# Side-chain replacements in a nanobody against an AraC/XylS-type helix-turn-helix protein

Target, an HTH araC/xylS-type domain-containing protein from Bacillales: MESGAFAAFEQIKSKLENAYMDHHRIEKMAEEYGISASYLRKLFLKYTGMGPKEYHMHIQNQQACRYLTFTDYPVREIAKLCGFYEEYHFSKMFKQLNGVSPTAYRSSQRTGE

Starting nanobody (VHH): QWQLVESGGGLVQAGGSLRLSCTASGFTFSILDMGWYRQTAGNEREWVALIFNGGSTFYADSVKGRFTISRDNAKNTVYLQMNSLKPEDTAVYYCTAGGWDTSRGRQKHYWGQGTPVTVSS

Predicted starting complex, target first:
Amino acid sequence: MESGAFAAFEQIKSKLENAYMDHHRIEKMAEEYGISASYLRKLFLKYTGMGPKEYHMHIQNQQACRYLTFTDYPVREIAKLCGFYEEYHFSKMFKQLNGVSPTAYRSSQRTGE
Amino acid sequence: QWQLVESGGGLVQAGGSLRLSCTASGFTFSILDMGWYRQTAGNEREWVALIFNGGSTFYADSVKGRFTISRDNAKNTVYLQMNSLKPEDTAVYYCTAGGWDTSRGRQKHYWGQGTPVTVSS
């Protein structure tokens, strides 16, 4: 059981990482892989330190930082690339996780070492 | 200590081609994102191209269809093939590298010293 549940966890984690721009129903994903949502949450906490929804948001944030650092895409476009329908919701999430706005983050990356 | 070393810059006539190279050392190259920026005198650095560690590529509108970014992980090297060059492509070209710094929870971004490219009419 542990090996099958771990395999389900790894598949779900990989999907959150690779399809970070998509909407994910964690409960539905758990069901599709034959594992309870609560046990999936336990595995995410054990191996990543956060629940699966938080993990997805963490990956979205990493991707946002990537685009802000490496490209000149407008923030509106980066929000879309990261799976946010509205720039406002993206900017709110970004500031909560990083402590600064997307524009401020980009500026710091261009002047920092 | 890490290094990013650009090469391949120089003087070329309009319509010509150049291939820039950037060799990275002191990194785990296969997990790096690699890119190119350029800068003309008195202006901010302008993004040119990006290649993710997984191979996906992205280009500024001004170079799409003319420039191609690629990577060779065995050689720790990223390339910028620049075709159909125009005088407005004249700039210092900077190799950049980045990766996620888990301990700080931030994107790290590293810059090379730059290689000058001059496109004459």

The site comprised the target helix bearing Arg66, Tyr67, Thr69 and Phe70, the following loop through Tyr73, and the C-terminal stretch from Tyr105 onward. The nanobody met it with all three CDRs and with framework residues Tyr37 and Trp47. Numbering is sequential along each chain and follows no antibody scheme. All structures and binding outcomes were predicted by computer rather than measured.

## Phe58His

Phe58, in the binder's CDR2, rested against target Tyr67. Histidine left predicted affinity essentially unchanged, and the starting sequence remained the working design. His58 kept that contact and hydrogen-bonded to target Tyr73, a gain perhaps offset by the cost of removing water from a polar ring.

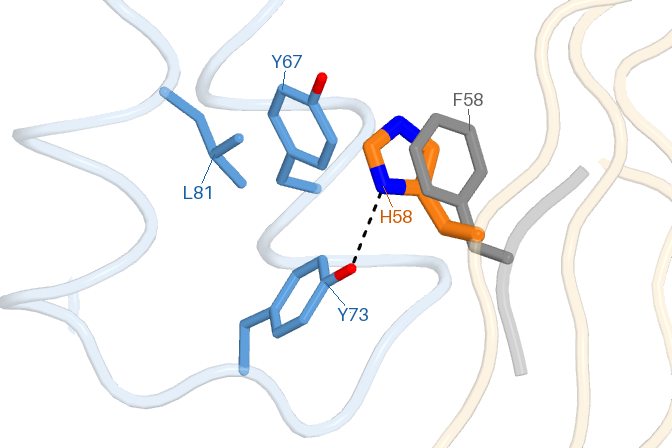
Phe58His beside target Tyr67, Tyr73 and Leu81, with the old side chain gray, the new one orange and target residues blue. Throughout, dashed lines are the polar contacts of just the one model drawn; the text goes by what most predictions agree on, which may be fewer bonds.

## Asn53Tyr

Binder Asn53, also in CDR2, formed a hydrogen bond with target Arg66. The tyrosine variant scored far below the working design and was discarded. It could not be placed reliably on the target, so crowding by the larger ring is only a possible explanation.

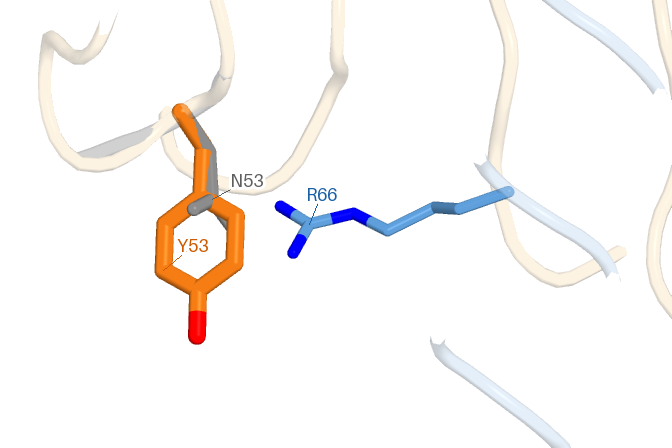
Asn53Tyr superimposed on the earlier design's pose, near target Arg66.

## Phe52Met/Ser103Arg

Phe52 in CDR2 lay against target Arg66 and Tyr67, whereas Ser103 in CDR3 had no lasting partner. The pair was computed to be unfavorable and was dropped. Met52 touched the same residues and Arg103 remained free, but binder Gln107 lost contact with target Arg66 and its backbone bond to target Gln109. A flexible chain may support this patch less well than a ring, although neither replacement was tested alone.

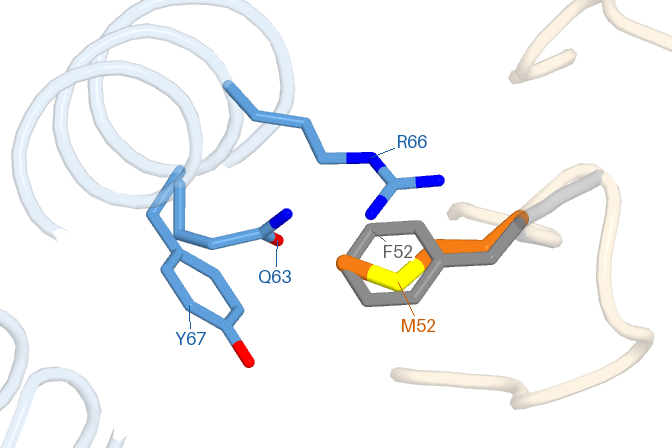
Phe52Met with target Gln63, Arg66 and Tyr67.

## Phe58His/Gln107Met

This variant combined the earlier replacement beside target Tyr67 with one in CDR3, where Gln107 lay across target Cys65, Arg66 and Thr69 and bonded through its backbone to target Tyr105 and Gln109. Predicted affinity was higher, and both replacements entered the working design.

Met107 preserved those interactions and also reached target Phe70, while His58 again bonded to target Tyr73. Because histidine alone had been neutral, methionine probably supplied the gain, its nonpolar chain suiting the cysteine and phenylalanine better than an amide did.

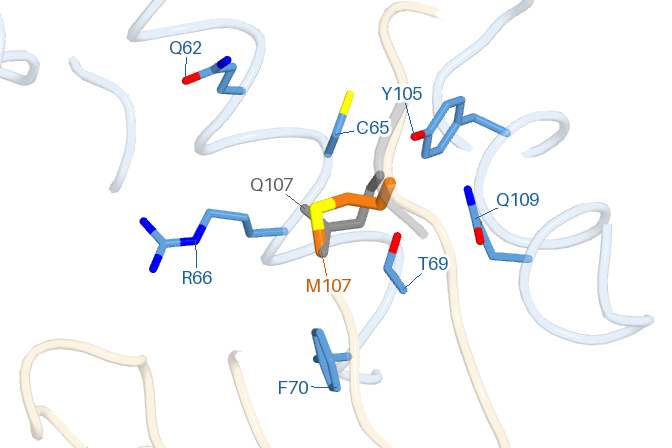
Gln107Met among target Gln62, Cys65, Arg66, Thr69, Phe70, Tyr105 and Gln109.

## Gly99Ser

Gly99 in CDR3 made no persistent contact with the target. Serine was expected to enhance affinity and was carried forward. It made no such contact either, so the contacts did not explain the gain. Serine allows fewer backbone conformations than glycine and may have steadied the loop.

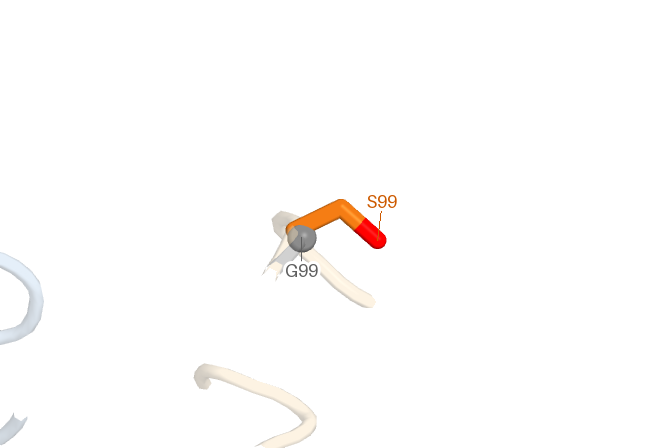
Gly99Ser, with no target residue near enough to show.

## Met107Gln

The next replacement restored glutamine where binder Met107 covered target Cys65, Arg66, Thr69 and Phe70. This reversal was expected to hurt, so methionine stayed. Gln107 retained the backbone hydrogen bonds but no longer touched target Cys65 or Phe70. Made alone, the change supported the inference that nonpolar packing mattered here.

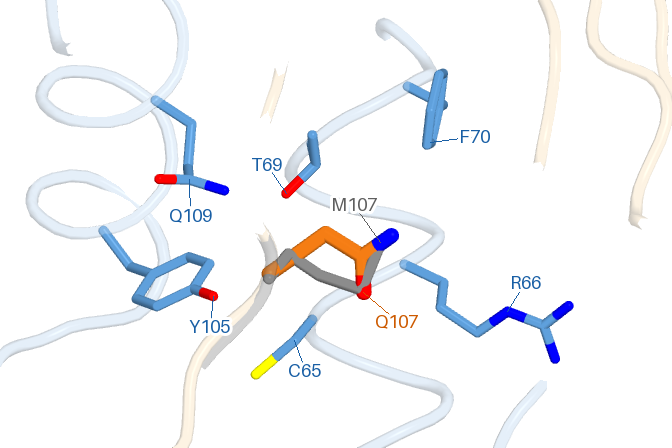
Met107Gln with target Cys65, Arg66, Thr69, Phe70, Tyr105 and Gln109.

## His109Arg

His109 in CDR3 touched target Thr69 and Phe70 and hydrogen-bonded to the backbone of target Gln109. The arginine variant scored above the working design and took its place.

Arg109 bonded to the backbone of target Thr69, and its own backbone paired with that of target Glu113. Binder Thr96 now met target Phe70, while target Arg110 traded its contacts with binder Tyr37 for a backbone hydrogen bond involving binder Arg45. Arginine's reach and hydrogen-bond donors may have allowed a better fit between the target's helix and tail.

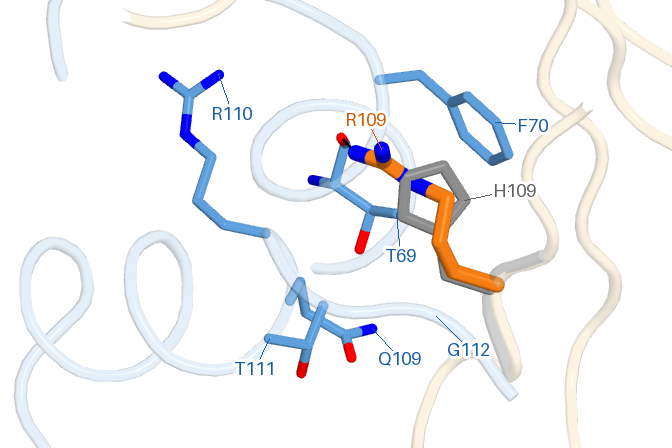
His109Arg with target Thr69, Phe70 and Gln109 through Gly112.

## Thr96Ile

Thr96, at the base of CDR3, sat against target Phe70. Isoleucine was computed to be strongly unfavorable and was not kept. It still touched the ring, but binder Tyr37 shifted its hydrogen bond from the backbone of target Thr69 to that of Phe70, and binder Arg45 lost its bond. The extra bulk may have disturbed an already snug fit.

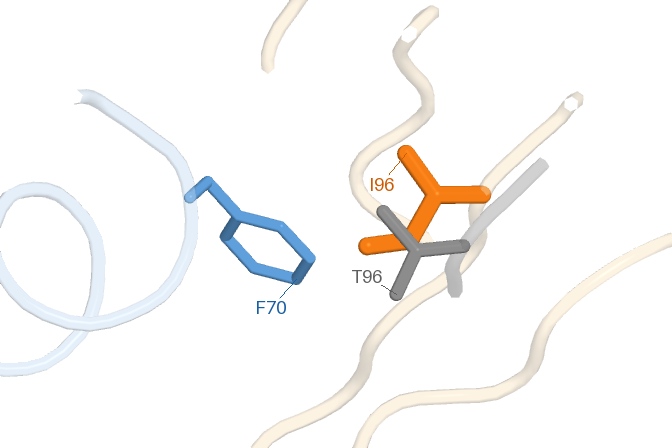
Thr96Ile beside target Phe70.

## His58Tyr/Trp100Val

Binder His58 engaged target Tyr67 and Tyr73, and Trp100 in CDR3 covered target Gln62 and Cys65. With both replaced, predicted affinity was much lower, and the working design stood. Tyr58 bonded to target Tyr67 but lost Tyr73, while Val100 touched only target Arg66. Removing the broad indole surface was a plausible cause, though its effect could not be separated from that of Tyr58.

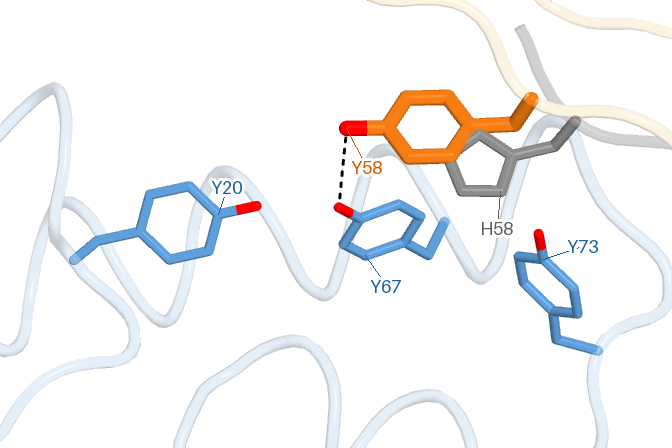
His58Tyr with target Tyr20, Tyr67 and Tyr73.

## Lys108Tyr/Arg109Leu

In CDR3, Lys108 lay against target Glu113, and Arg109 bonded to the backbones of target Thr69 and Glu113. These replacements were expected to reduce affinity and were set aside. Tyr108 only grazed target Gln109, and Leu109 contacted target Thr69 and Phe70 without arginine's hydrogen bonds. Nonpolar contact apparently did not repay the lost polar interactions.

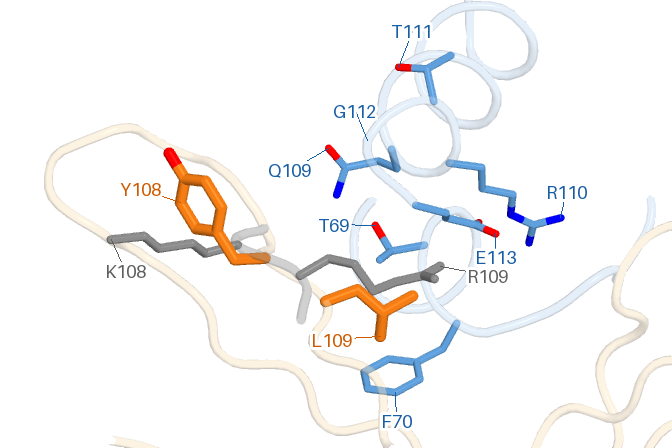
Lys108Tyr/Arg109Leu with target Thr69, Phe70 and Gln109 through Glu113.

## Lys108Phe/Arg109Pro

The same binder pair, which held target Thr69 and Glu113, next became phenylalanine and proline. The variant scored below the working design and was rejected. Phe108 brushed target Gln109, and Pro109 rested on target Thr69 and Phe70. Proline has no hydrogen-bond donor, and losing the hold on target Glu113 may have contributed in both paired variants.

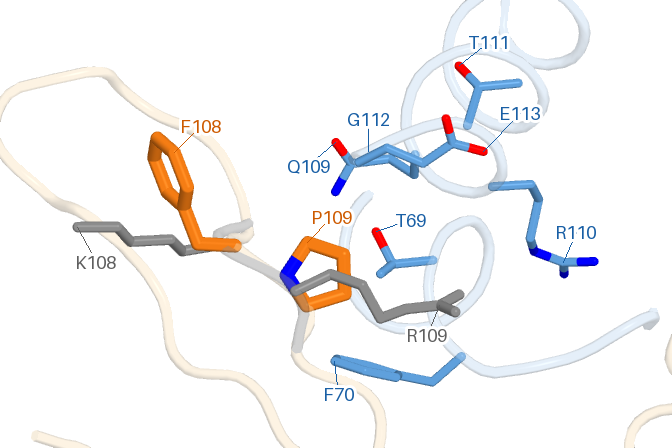
Lys108Phe/Arg109Pro with target Thr69, Phe70 and Gln109 through Glu113.

## Phe52Leu/Trp100Ile

Binder Phe52 contacted target Arg66 and Tyr67, and binder Trp100 contacted target Gln62 and Cys65. Making both aliphatic was expected to hurt substantially, so the rings were retained. Leu52 no longer reached target Tyr67, and Ile100 touched target Gln62 and Arg66 but missed Cys65. The smaller side chains probably covered the helix less completely, though their individual shares were unknown.

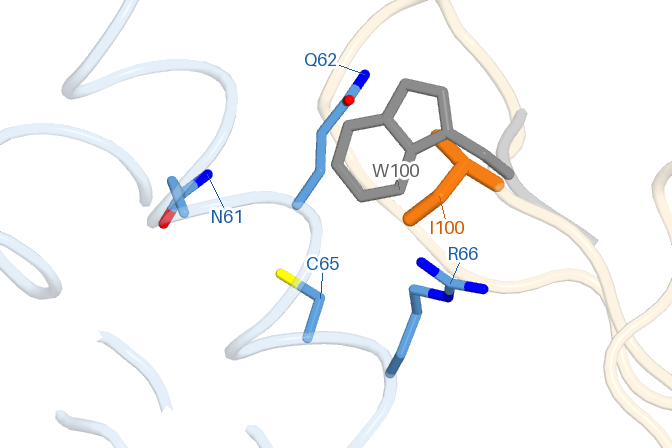
Trp100Ile with target Asn61, Gln62, Cys65 and Arg66.

## Gly54Asp

Gly54 in CDR2 had no regular partner on the target. Aspartate was computed to be roughly neutral and was not adopted. Although neighboring Asn53 regained its earlier bond to target Arg66, Asp54 itself found no partner and probably faced solvent.

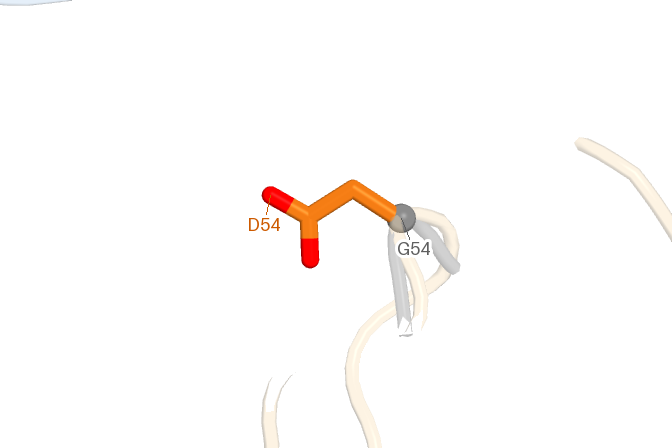
Gly54Asp, with no target residue close enough to appear.

## Arg104Gly

Arg104 in CDR3 made only glancing contact with target Glu113. Predicted affinity was lower with glycine, and arginine stayed. Gly104 did not engage the target, and binder Arg45 lost its bond to target Arg110. So faint an original contact hardly explained the result; weaker charge attraction or a looser loop may have contributed.

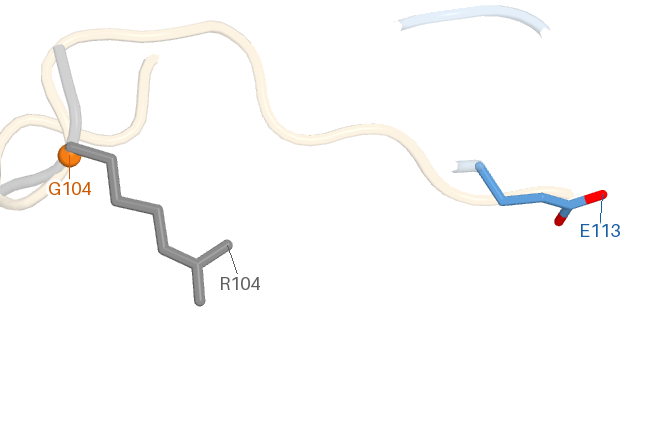
Arg104Gly near target Glu113.

## Asp33Met

Asp33 in CDR1 formed a salt bridge with target Arg66 and touched target Phe70. Methionine was expected to reduce affinity sharply and was discarded. It contacted both residues but could not pair with the positive charge, and backbone hydrogen bonds from binder Arg45 and Met107 disappeared. Packing seemed a poor substitute for the salt bridge.

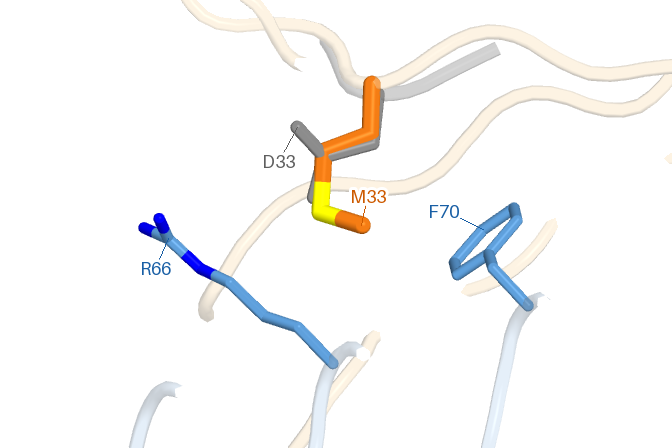
Asp33Met with target Arg66 and Phe70.

## Asp33Tyr

Tyrosine then replaced the same binder aspartate beside target Arg66 and Phe70. This variant scored far below the working design, which kept Asp33. No dependable binding geometry emerged, but tyrosine, like methionine, removed the negative charge, suggesting a shared cause.

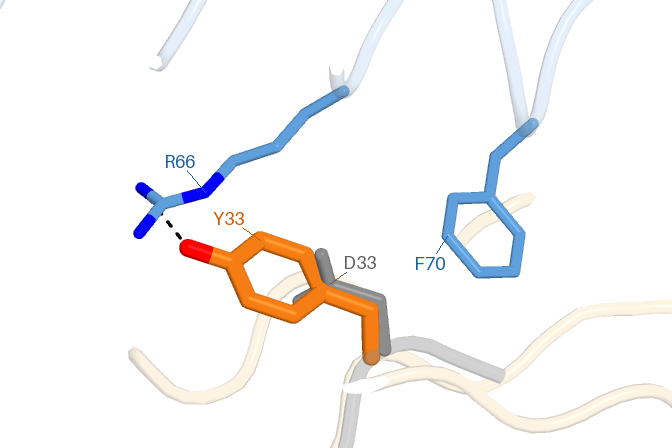
Asp33Tyr with target Arg66 and Phe70.

## The final design and what the target favors

The best design carried Phe58His/Gly99Ser/Gln107Met/His109Arg. Its predicted affinity was far higher than that of the starting nanobody, and its interface was modelled with confidence.

Final sequence: QWQLVESGGGLVQAGGSLRLSCTASGFTFSILDMGWYRQTAGNEREWVALIFNGGSTHYADSVKGRFTISRDNAKNTVYLQMNSLKPEDTAVYYCTAGSWDTSRGRMKRYWGQGTPVTVSS

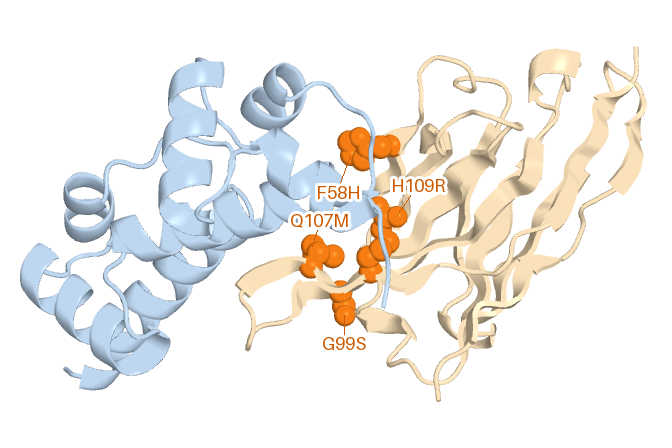
The final complex, with the target pale blue, the binder pale orange and side chains that differ from the start as orange spheres.

The predictions favored a binder that surrounded target Phe70 with Tyr37, Trp47, Leu50, a compact Thr96 and a nonpolar Met107, and that met target Arg66 with an acidic residue at position 33. They also favored keeping the aromatic binder residues Phe52 and Trp100 along the helix, although these were changed only in pairs. In CDR3, serine was preferred to glycine at position 99, and arginine at 109 supplied hydrogen bonds to the target backbone. Binder position 58 accepted phenylalanine or histidine, and position 54 tolerated aspartate.

The changes predicted to be worth avoiding were neutralizing binder Asp33, putting tyrosine at 53 or isoleucine at 96, trading the rings at 52 and 100 for aliphatic chains, and removing the basic CDR3 residues near the target's C-terminal Glu113.